Target, a bacterial adenine-specific DNA methyltransferase: MPFYTPLRYPGGKGRLGPWLGELMRYNRISGGWYVEPYAGGAGAAIYLLLEGYVDHIVINDVDPFVHAFWWAVLNDTEELLRLVAETPVNLGTWYLQKQVLASPEAYSTTQVGFATFFLNRTNRSGILSGGVIGGQTQAGKYRLDARYNKRELAKRIRRIAARRRHISLYCEDAVQLIEGLQSDLPAKTLLYLDPPYYSKGSQLYRNFYNSEDHTKISKVVSQLRHPWLVTYDDCDFIRGLYQGFPSVTFSLYYSTHLSRPKATEVMFYGNLILHRAPTLRR

Starting minibinder: MRRRRLDDDDDDEEELEDFRRNPPRYYADMLELYERAYRAWERTGFFGDERKRSAFSLLLRRLRRFRRRR

Computed backbone of the complex, before any changes:
Amino acid sequence: MPFYTPLRYPGGKGRLGPWLGELMRYNRISGGWYVEPYAGGAGAAIYLLLEGYVDHIVINDVDPFVHAFWWAVLNDTEELLRLVAETPVNLGTWYLQKQVLASPEAYSTTQVGFATFFLNRTNRSGILSGGVIGGQTQAGKYRLDARYNKRELAKRIRRIAARRRHISLYCEDAVQLIEGLQSDLPAKTLLYLDPPYYSKGSQLYRNFYNSEDHTKISKVVSQLRHPWLVTYDDCDFIRGLYQGFPSVTFSLYYSTHLSRPKATEVMFYGNLILHRAPTLRR
Amino acid sequence: MRRRRLDDDDDDEEELEDFRRNPPRYYADMLELYERAYRAWERTGFFGDERKRSAFSLLLRRLRRFRRRR
């Protein structure tokens, strides 16, 4: 499967793109719109657009750093590309980009967006506050440029920017976005929601959504007239919120080889028929 | 030695697994960054749109309420 997004986004479901395209075709909504209220790296959305499954994508994320990057891709493309081409990929630059995020008021939107992208590609797991690939000594198996192929990433940025008329970018609360869009969405629309996980692991990771937040999004989703999907890690509270809708479990990592442990998620869906169980393609 | 080229698949699964097991340091650093960004963009009008400001303010309130529990 080709990767079209320039961002690495932990827990993203970009590998679901081929399955989503087949689902839209099966439900006769291909060539329509695709909406991700929790887009992150937008890997699935960009895949569907560039592979021709949809005519338009709506990308939303409340993360202002992620938003600044997407804004720069769509609205200041040439300056972003200049920064990609000209910025050296070394520890000195890595520290400078951290300072850009620490004092964003001193920099342009595009400079903040570039710093986000730079740290996303040079940090472990794409975590903006995380450690640099290869560590401060750069003595590891991989160094900070291991995932920073300038030519390939610039090509991805150009491909996305060439489709800017087919991309709507938002930085809003997901409930507010959906409520504002509903009357304007074409009949051929799929909404895919991958909200913050609920499970009892790290409370800080899930803590920008509490039980009331998850309940509120579930009520909005249950009232949608368009085809929709929601994915979560499997737990009783979430199953209770989507009681009355069909569900299926699937593996975050689907392999024909038994060497890799599977992780299980639950998908709830409405106003559509699943053609088959979800599969994340390699 | 030849540097490894872009590979979105390799090491992501191991890094993602480590992230899932050890996330608390990540959120503490992210909240501080988001608070600084909010203050900066509130002053400069970066988004120019009150809905974006409101959404970001809501994000911060959500993150802060769990910090107080610890």
């Amino acid at each position: 499967m080709p990767f079209y997004t320039p961002l690495r986004y932990p827990g993203g479901k970009g590998r679901l793109g081929p399955w989503l395209g087949e689902l839209m075709r099966y439900n006769r909504i291909s060539g329509g719109w695709y909406v991700e209220p929790y887009a992150g790296g937008a890997g699935a959305a960009i895949y569907l657009l560039l592979e021709g499954y949809v005519d338009h994508i709506v990308i939303n994320d409340v993360d202002p750093f992620v938003h600044a990057f997407w804004w720069a891709v769509l609205n200041d493309t040439e300056e972003l590309l200049r920064l990609v081409a000209e910025t050296p990929v070394n520890l000195g630059t890595w520290y400078l980009q951290k300072q850009v995020l620490a004092s964003p008021e001193a920099y342009s939107t595009t400079q903040v967006g570039f710093a986000t992208f730079f740290l996303n590609r040079t940090n472990r797991s794409g975590i903006l506050s995380g450690g640099v690939i290869g560590g401060q000594t750069q003595a590891g198996k991989y160094r900070l440029d291991a995932r920073y192929n300038k030519r390939e990433l610039a090509k991805r940025i150009r491909r996305i920017a060439a489709r800017r008329r087919h991309i709507s970018l938002y930085c809003e609360d997901a409930v507010q976005l959906i409520e504002g869009l509903q009357s304007d969405l074409p009949a051929k629309t799929l909404l895919y929601l991958d909200p913050p996980y609920y499970s009892k692991g790290s409370q800080l990771y899930r803590n920008f959504y509490n039980s009331e937040d998850h309940t509120k999004i579930s009520k909005v989703v249950s009232q949608l007239r368009h085809p929709w999907l929601v994915t979560y890690d499997d737990c009783d509270f979430i199953r209770g919120l989507y009681q009355g809708f069909p569900s299926v479990t699937f593996s975050l990592y689907y392999s024909t080889h038994l060497s890799r442990p599977k992780a299980t998620e639950v998908m709830f869906y409405g106003n559509l028929i699943l053609h088959r169980a979800p599969t994340l393609r390699r | 030695m030849r540097r490894r080229r872009l590979d979105d698949d390799d090491d992501d699964e191991e890094e993602l697994e480590d992230f899932r097991r050890n996330p608390p340091r990540y959120y503490a650093d992210m909240l501080e960054l988001y608070e600084r960004a909010y203050r900066a963009w509130e002053r400069t009008g970066f988004f120019g749109d009150e809905r974006k400001r409101s959404a970001f303010s809501l994000l911060l309130r959500r993150l802060r309420r769990f910090r107080r529990r610890r």

The binder's acidic N-terminal loop lies near target Arg147. Helix 1 runs past target Ile127, Phe65 and Pro104, and helix 2 meets target Asp173, Phe208 and Asp213. All structures are predicted, and every verdict on binding is computed from them, not measured. Mutations are always in the binder, and each design is compared with the incumbent, the best so far.

## Design 1

Q: What do Leu6Arg and Tyr27Phe do?

A: The ranking barely moves, and the incumbent stays. Loop residue Arg6 still packs against target Arg147, despite their like charges. In helix 1, Phe27 lacks the hydroxyl that bonded to the target's Tyr205 backbone, but packs against target Tyr205 and Phe208.

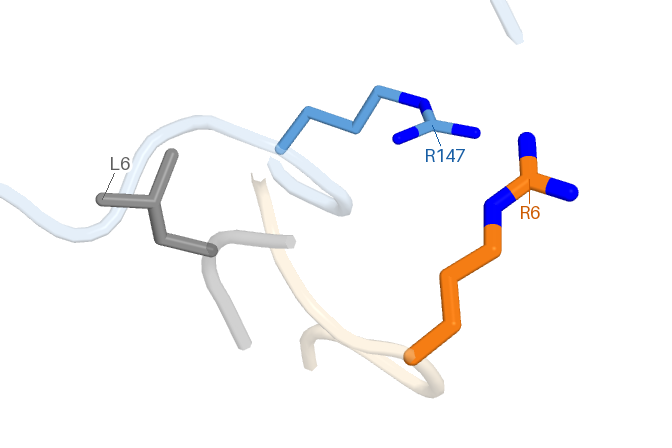
Leu6Arg by target Arg147, old binder overlaid on the new pose, with the old side chain gray, the new orange and the target blue. Dashes in these pictures mark polar contacts in a single prediction; some don't hold up in repeat predictions, and the text doesn't count them.

## Design 2

Q: How do Phe46Glu and Leu58His fare?

A: They tie with the incumbent. Between the helices, Glu46 gives up phenylalanine's packing on target Ala68 and Thr109, while His58 keeps leucine's contact with target Asp173. The binder shifts and gains a salt bridge to target Arg260, possibly compensating.

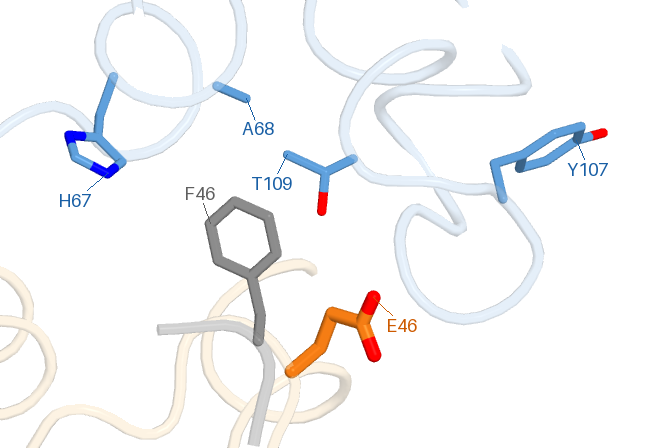
Phe46Glu with target Ala68 and Thr109.

## Design 3

Q: What follows from Ala40Tyr and Trp41Met in helix 1?

A: The prediction is essentially unchanged. In a shifted pose, Tyr40 adds target Ser103 to its Glu105 contact. Flexible Met41 keeps target Pro64 and trades Val112 for Phe65 and Pro104, so this patch stays covered.

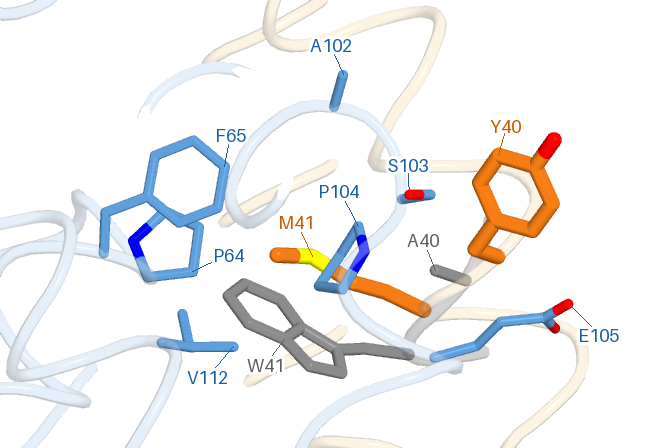
Ala40Tyr and Trp41Met with target Pro64, Phe65, Pro104 and Glu105.

## Design 4

Q: What about Asp29Asn with Phe56Gln?

A: This design ranks worse, and no reliable pose emerges. Asp29 only grazed target Ser129, whereas Phe56 in helix 2 packed against target Pro64. Making that hydrophobic contact polar is the likelier cause, though neither mutation is tested alone.

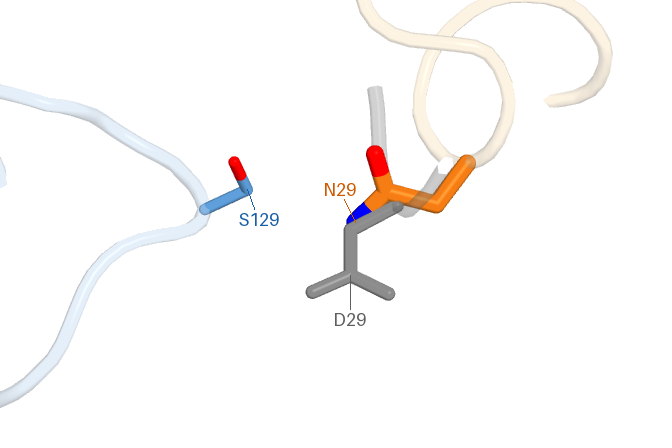
Asp29Asn with target Ser129.

## Design 5

Q: How does Pro23Phe in helix 1 compare?

A: It ranks far better and becomes the incumbent. Proline hardly reached target Ser202 and Tyr205; phenylalanine packs against target Leu204. The binder also repositions, bringing its Asp9 against target Arg8. Added hydrophobic contact and a backbone freed of proline may both help.

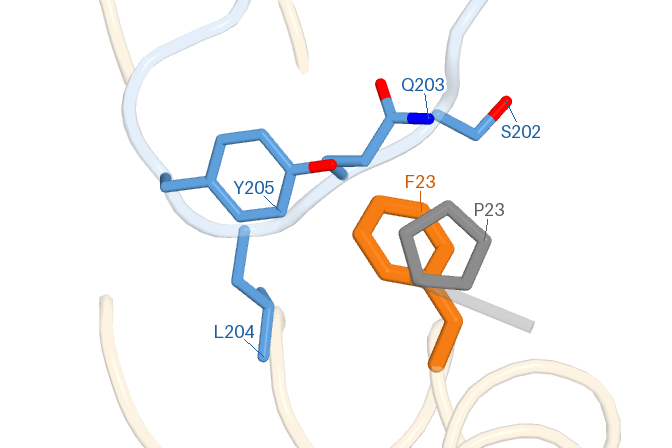
Pro23Phe with target Ser202, Leu204 and Tyr205.

## Design 6

Q: What does Arg62Ile do in helix 2?

A: The design ranks level with the incumbent. Salt bridges to target Asp173 and Asp213 give way to packing on target Phe208. Binder Arg61 now pairs with target Asp213, perhaps covering the loss.

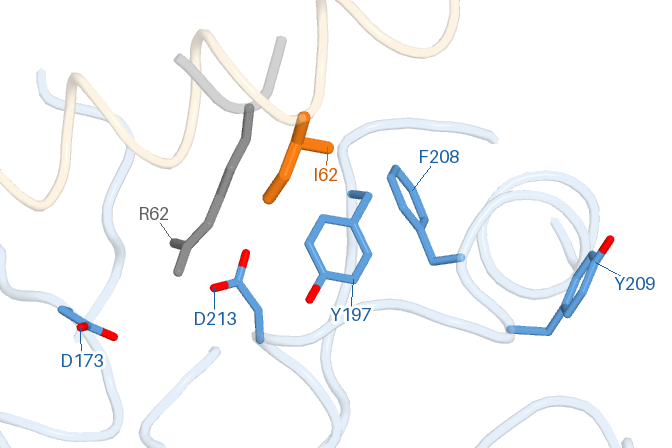
Arg62Ile with target Asp173, Phe208 and Asp213.

## Design 7

Q: And Leu63Trp, next door?

A: It makes no clear difference. The larger ring keeps leucine's contact with target Phe208 and also reaches target Leu204. There appears to be room here, but little reward for filling it.

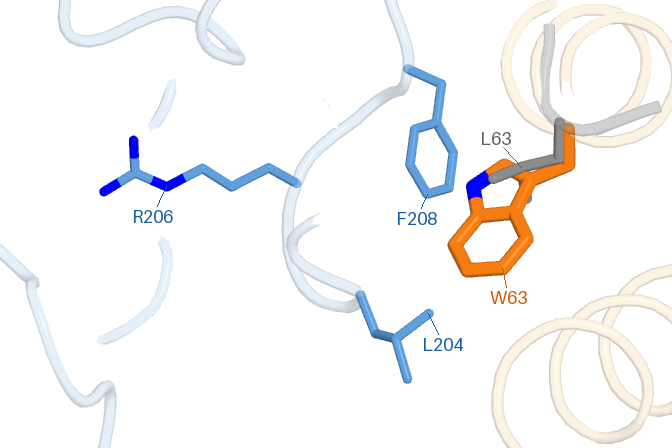
Leu63Trp with target Leu204 and Phe208.

## Design 8

Q: Where do Asp18Asn and Arg65Lys leave the design?

A: Far behind in the prediction. In helix 1, neutral Asn18 reduces a salt bridge with target Arg124 to a hydrogen bond. In helix 2, Lys65 loses arginine's salt bridge to target Asp213 and its bond to the target's Phe208 backbone. Either loss could be responsible, or both.

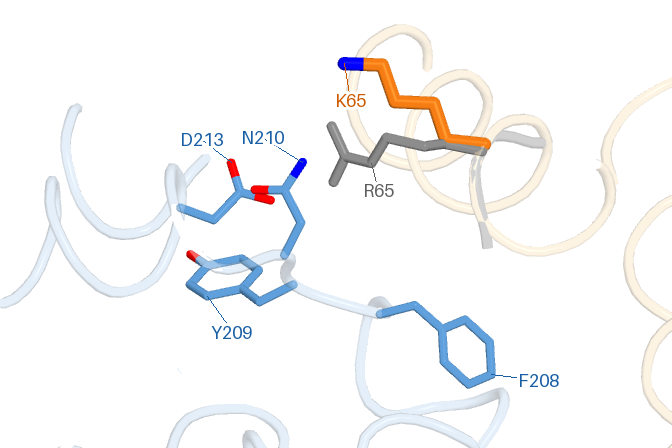
Arg65Lys with target Phe208, Asn210 and Asp213.

## Design 9

Q: How does Tyr26Trp in helix 1 rank?

A: It ranks worse. Tyrosine packed against target Ile127, Gly130 and Leu204 and hydrogen-bonded to the target's Gly131 backbone. Tryptophan reaches target Arg124 but loses both Leu204 and the Gly131 bond, suggesting that bulk cannot replace a well-placed hydroxyl.

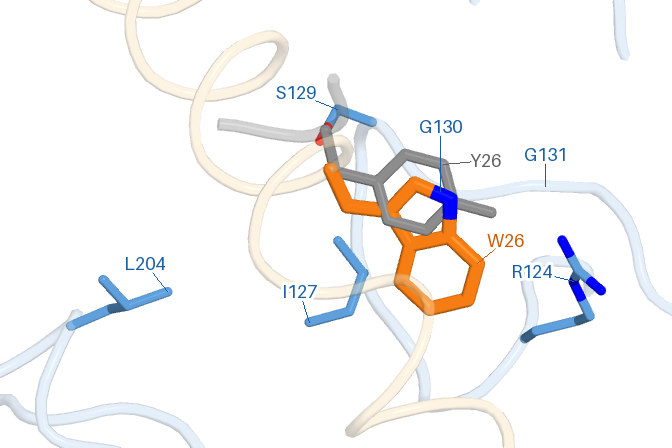
Tyr26Trp with target Arg124, Ile127, Gly131 and Leu204.

## Design 10

Q: What happens with Tyr26Asn and Ala37Met?

A: A weaker binder is expected. Asn26 is polar but short, losing target Gly130, Leu204 and the Gly131 bond. Further along helix 1, Met37 adds target Pro64 and Pro104 to its Phe65 contact, so position 26 is the likelier culprit.

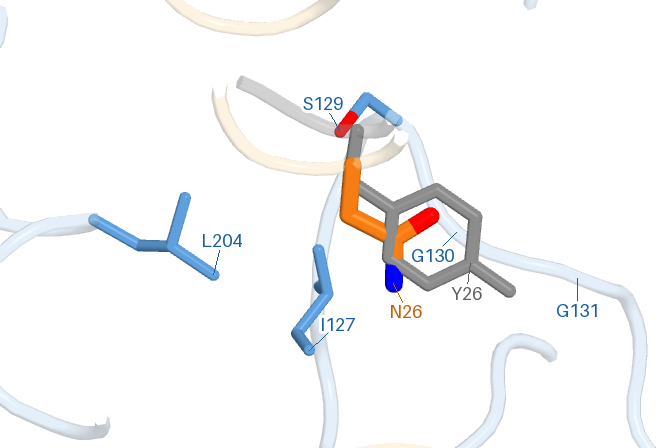
Tyr26Asn with target Ile127, Gly130, Gly131 and Leu204.

## Design 11

Q: What comes of Arg25Ala with Tyr26Phe?

A: The pair comes out behind in the prediction. Position 25 has no lasting target contact either way. Phe26, lacking the hydroxyl, loses the bond to target Gly131 and the packing on target Ile127 and Leu204. The hydroxyl probably helps seat the ring.

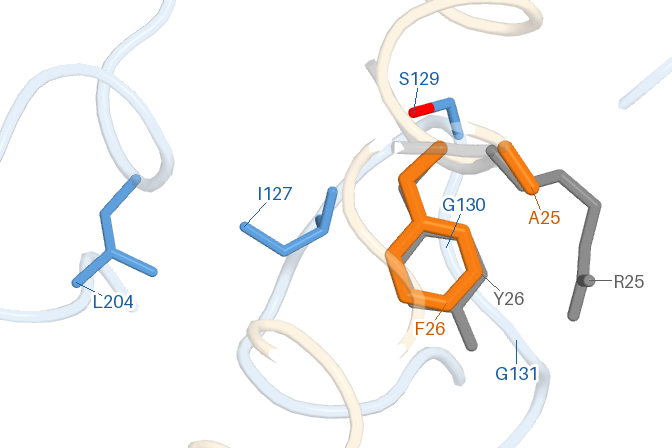
Arg25Ala and Tyr26Phe with target Ile127, Gly131 and Leu204.

## Design 12

Q: How do Asp9Thr and Leu16Arg perform?

A: The design ranks better, and both mutations join Phe23 in the new incumbent. Thr9 gives up a salt bridge to target Arg121, but its backbone now bonds to target Arg147 as well as Arg8. Binder Asp7 gains backbone bonds to target Arg121, Ala146 and Arg147. In helix 1, Arg16 brings like charge near target Arg260, which leucine only brushed. The reseated loop is a plausible explanation, but the mutations cannot be credited separately.

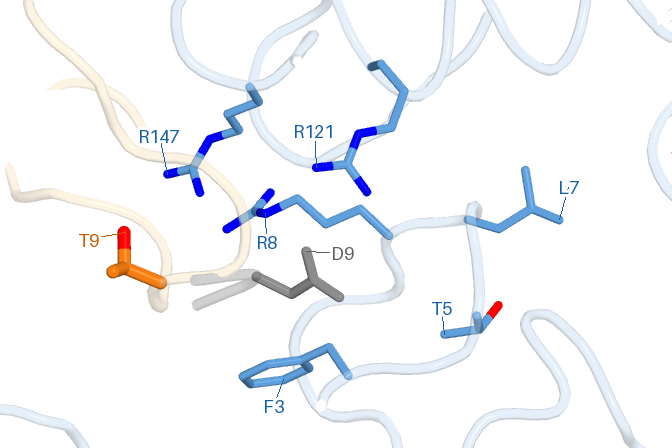
Asp9Thr with target Arg8, Arg121 and Arg147.

## Design 13

Q: What is the effect of Asp7Ser and Glu15Tyr?

A: The predicted binding is weaker. Ser7 retains the backbone bond to target Arg147 but loses those to target Arg121 and Ala146. Tyr15 exchanges a salt bridge with target Arg147 for packing on target Pro10 and Ser125. Removing two acids probably suits this basic surface poorly.

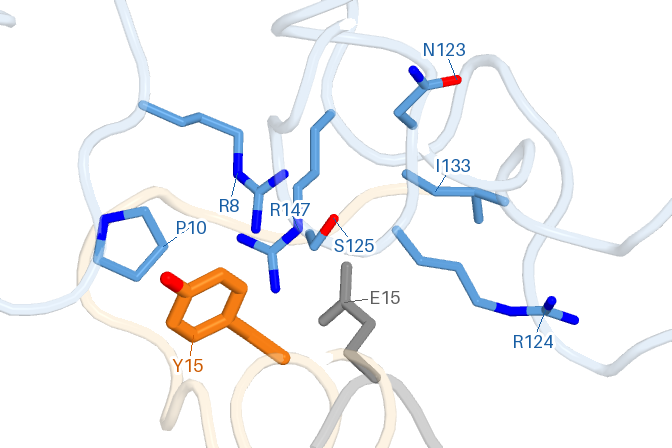
Glu15Tyr with target Pro10, Ser125 and Arg147.

## Design 14

Q: How do Phe23Asn and Lys52Tyr compare?

A: They rank far worse. Phe23 only skims target Leu204 in this incumbent, as does Asn23. Tyr52 in helix 2 keeps target Cys171 and adds a hydrogen bond to target His67. These local contacts do not explain the drop, although the distant loop loses bonds to target Arg121 and Ala146.

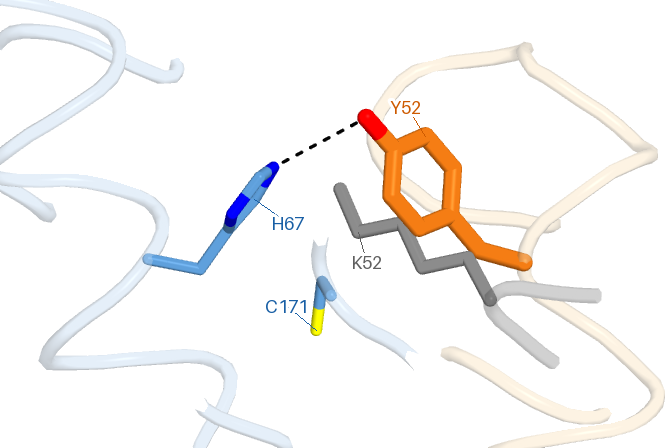
Lys52Tyr with target His67 and Cys171.

## Design 15

Q: What does Tyr27Ala do?

A: It ranks worse. Tyr27 only grazed target Phe208, and alanine packs against target Tyr205, so direct contacts explain little. The loop again loses backbone bonds. Since phenylalanine was tolerated in design 1, a ring here may support the overall pose.

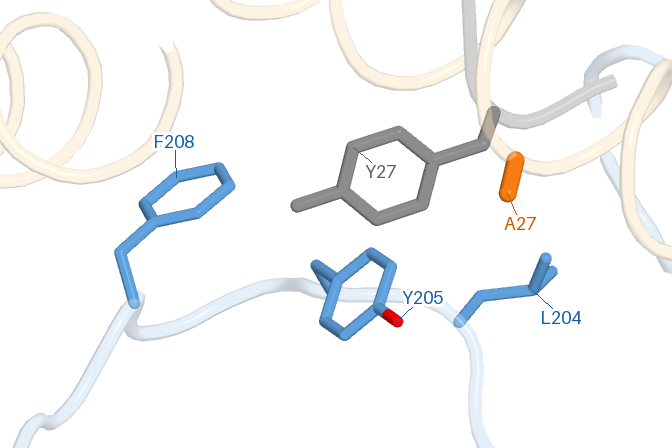
Tyr27Ala with target Tyr205 and Phe208.

## Design 16

Q: What do Asp11Leu and Trp41Phe bring?

A: The design is expected to be a weaker binder. Loop residue Leu11 keeps its packing but cannot form aspartate's salt bridge to target Arg8 or hydrogen bond to target Ser125. Phe41 loses tryptophan's hold on target Pro64, Phe65, Pro104 and Glu105. Both losses may contribute.

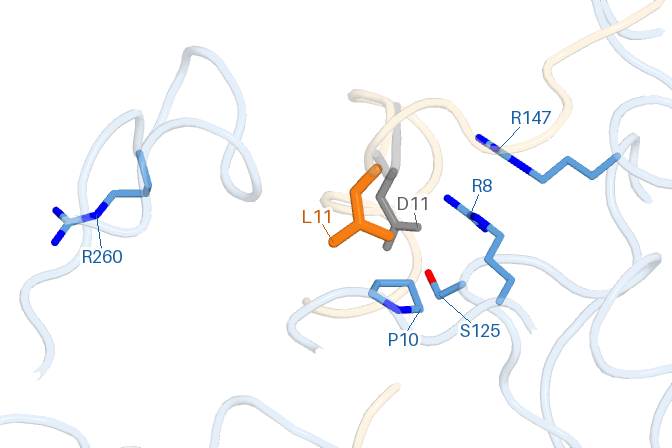
Asp11Leu with target Arg8, Pro10 and Ser125.

## What the predictions favor

Design 12 is the best overall. Carrying Asp9Thr, Leu16Arg and Pro23Phe, it ranks far better than the start, with a confidently predicted interface.

Final sequence: MRRRRLDDTDDDEEEREDFRRNFPRYYADMLELYERAYRAWERTGFFGDERKRSAFSLLLRRLRRFRRRR

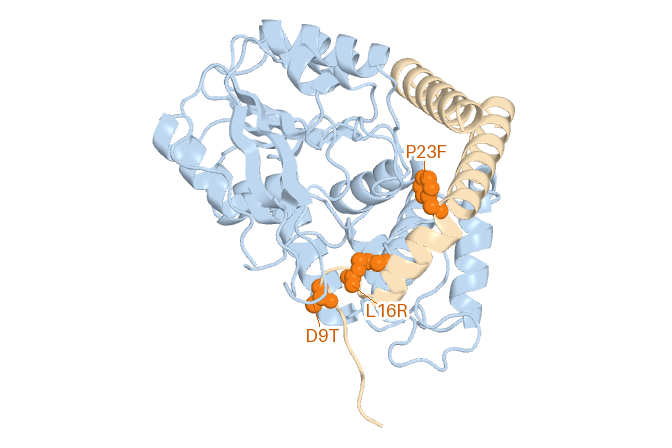
The final complex, target pale blue and binder pale orange, with side chains that differ from the start as orange spheres.

The clearest preferences, each supported by a single mutation, lie in helix 1: phenylalanine over proline at 23, tyrosine at 26 to reach the target's Gly131 backbone, and more than alanine at 27.

Paired mutations give less certain guidance. The predictions favor binder acids at 7, 11, 15 and 18, facing target Arg8, Arg121, Arg124 and Arg147, alongside Thr9 and Arg16. They also favor hydrophobic cover of the target's Pro64 patch by Phe56 and Trp41 (methionine is tolerated at 41 alongside Tyr40), and Arg65 facing target Asp213.

Positions 6, 40, 46, 58, 62 and 63 accept the replacements tried without clear gain. Avoid replacing Tyr26, stripping those acids or making positions 23 and 56 polar, and do not assume that extra contacts alone improve predicted binding.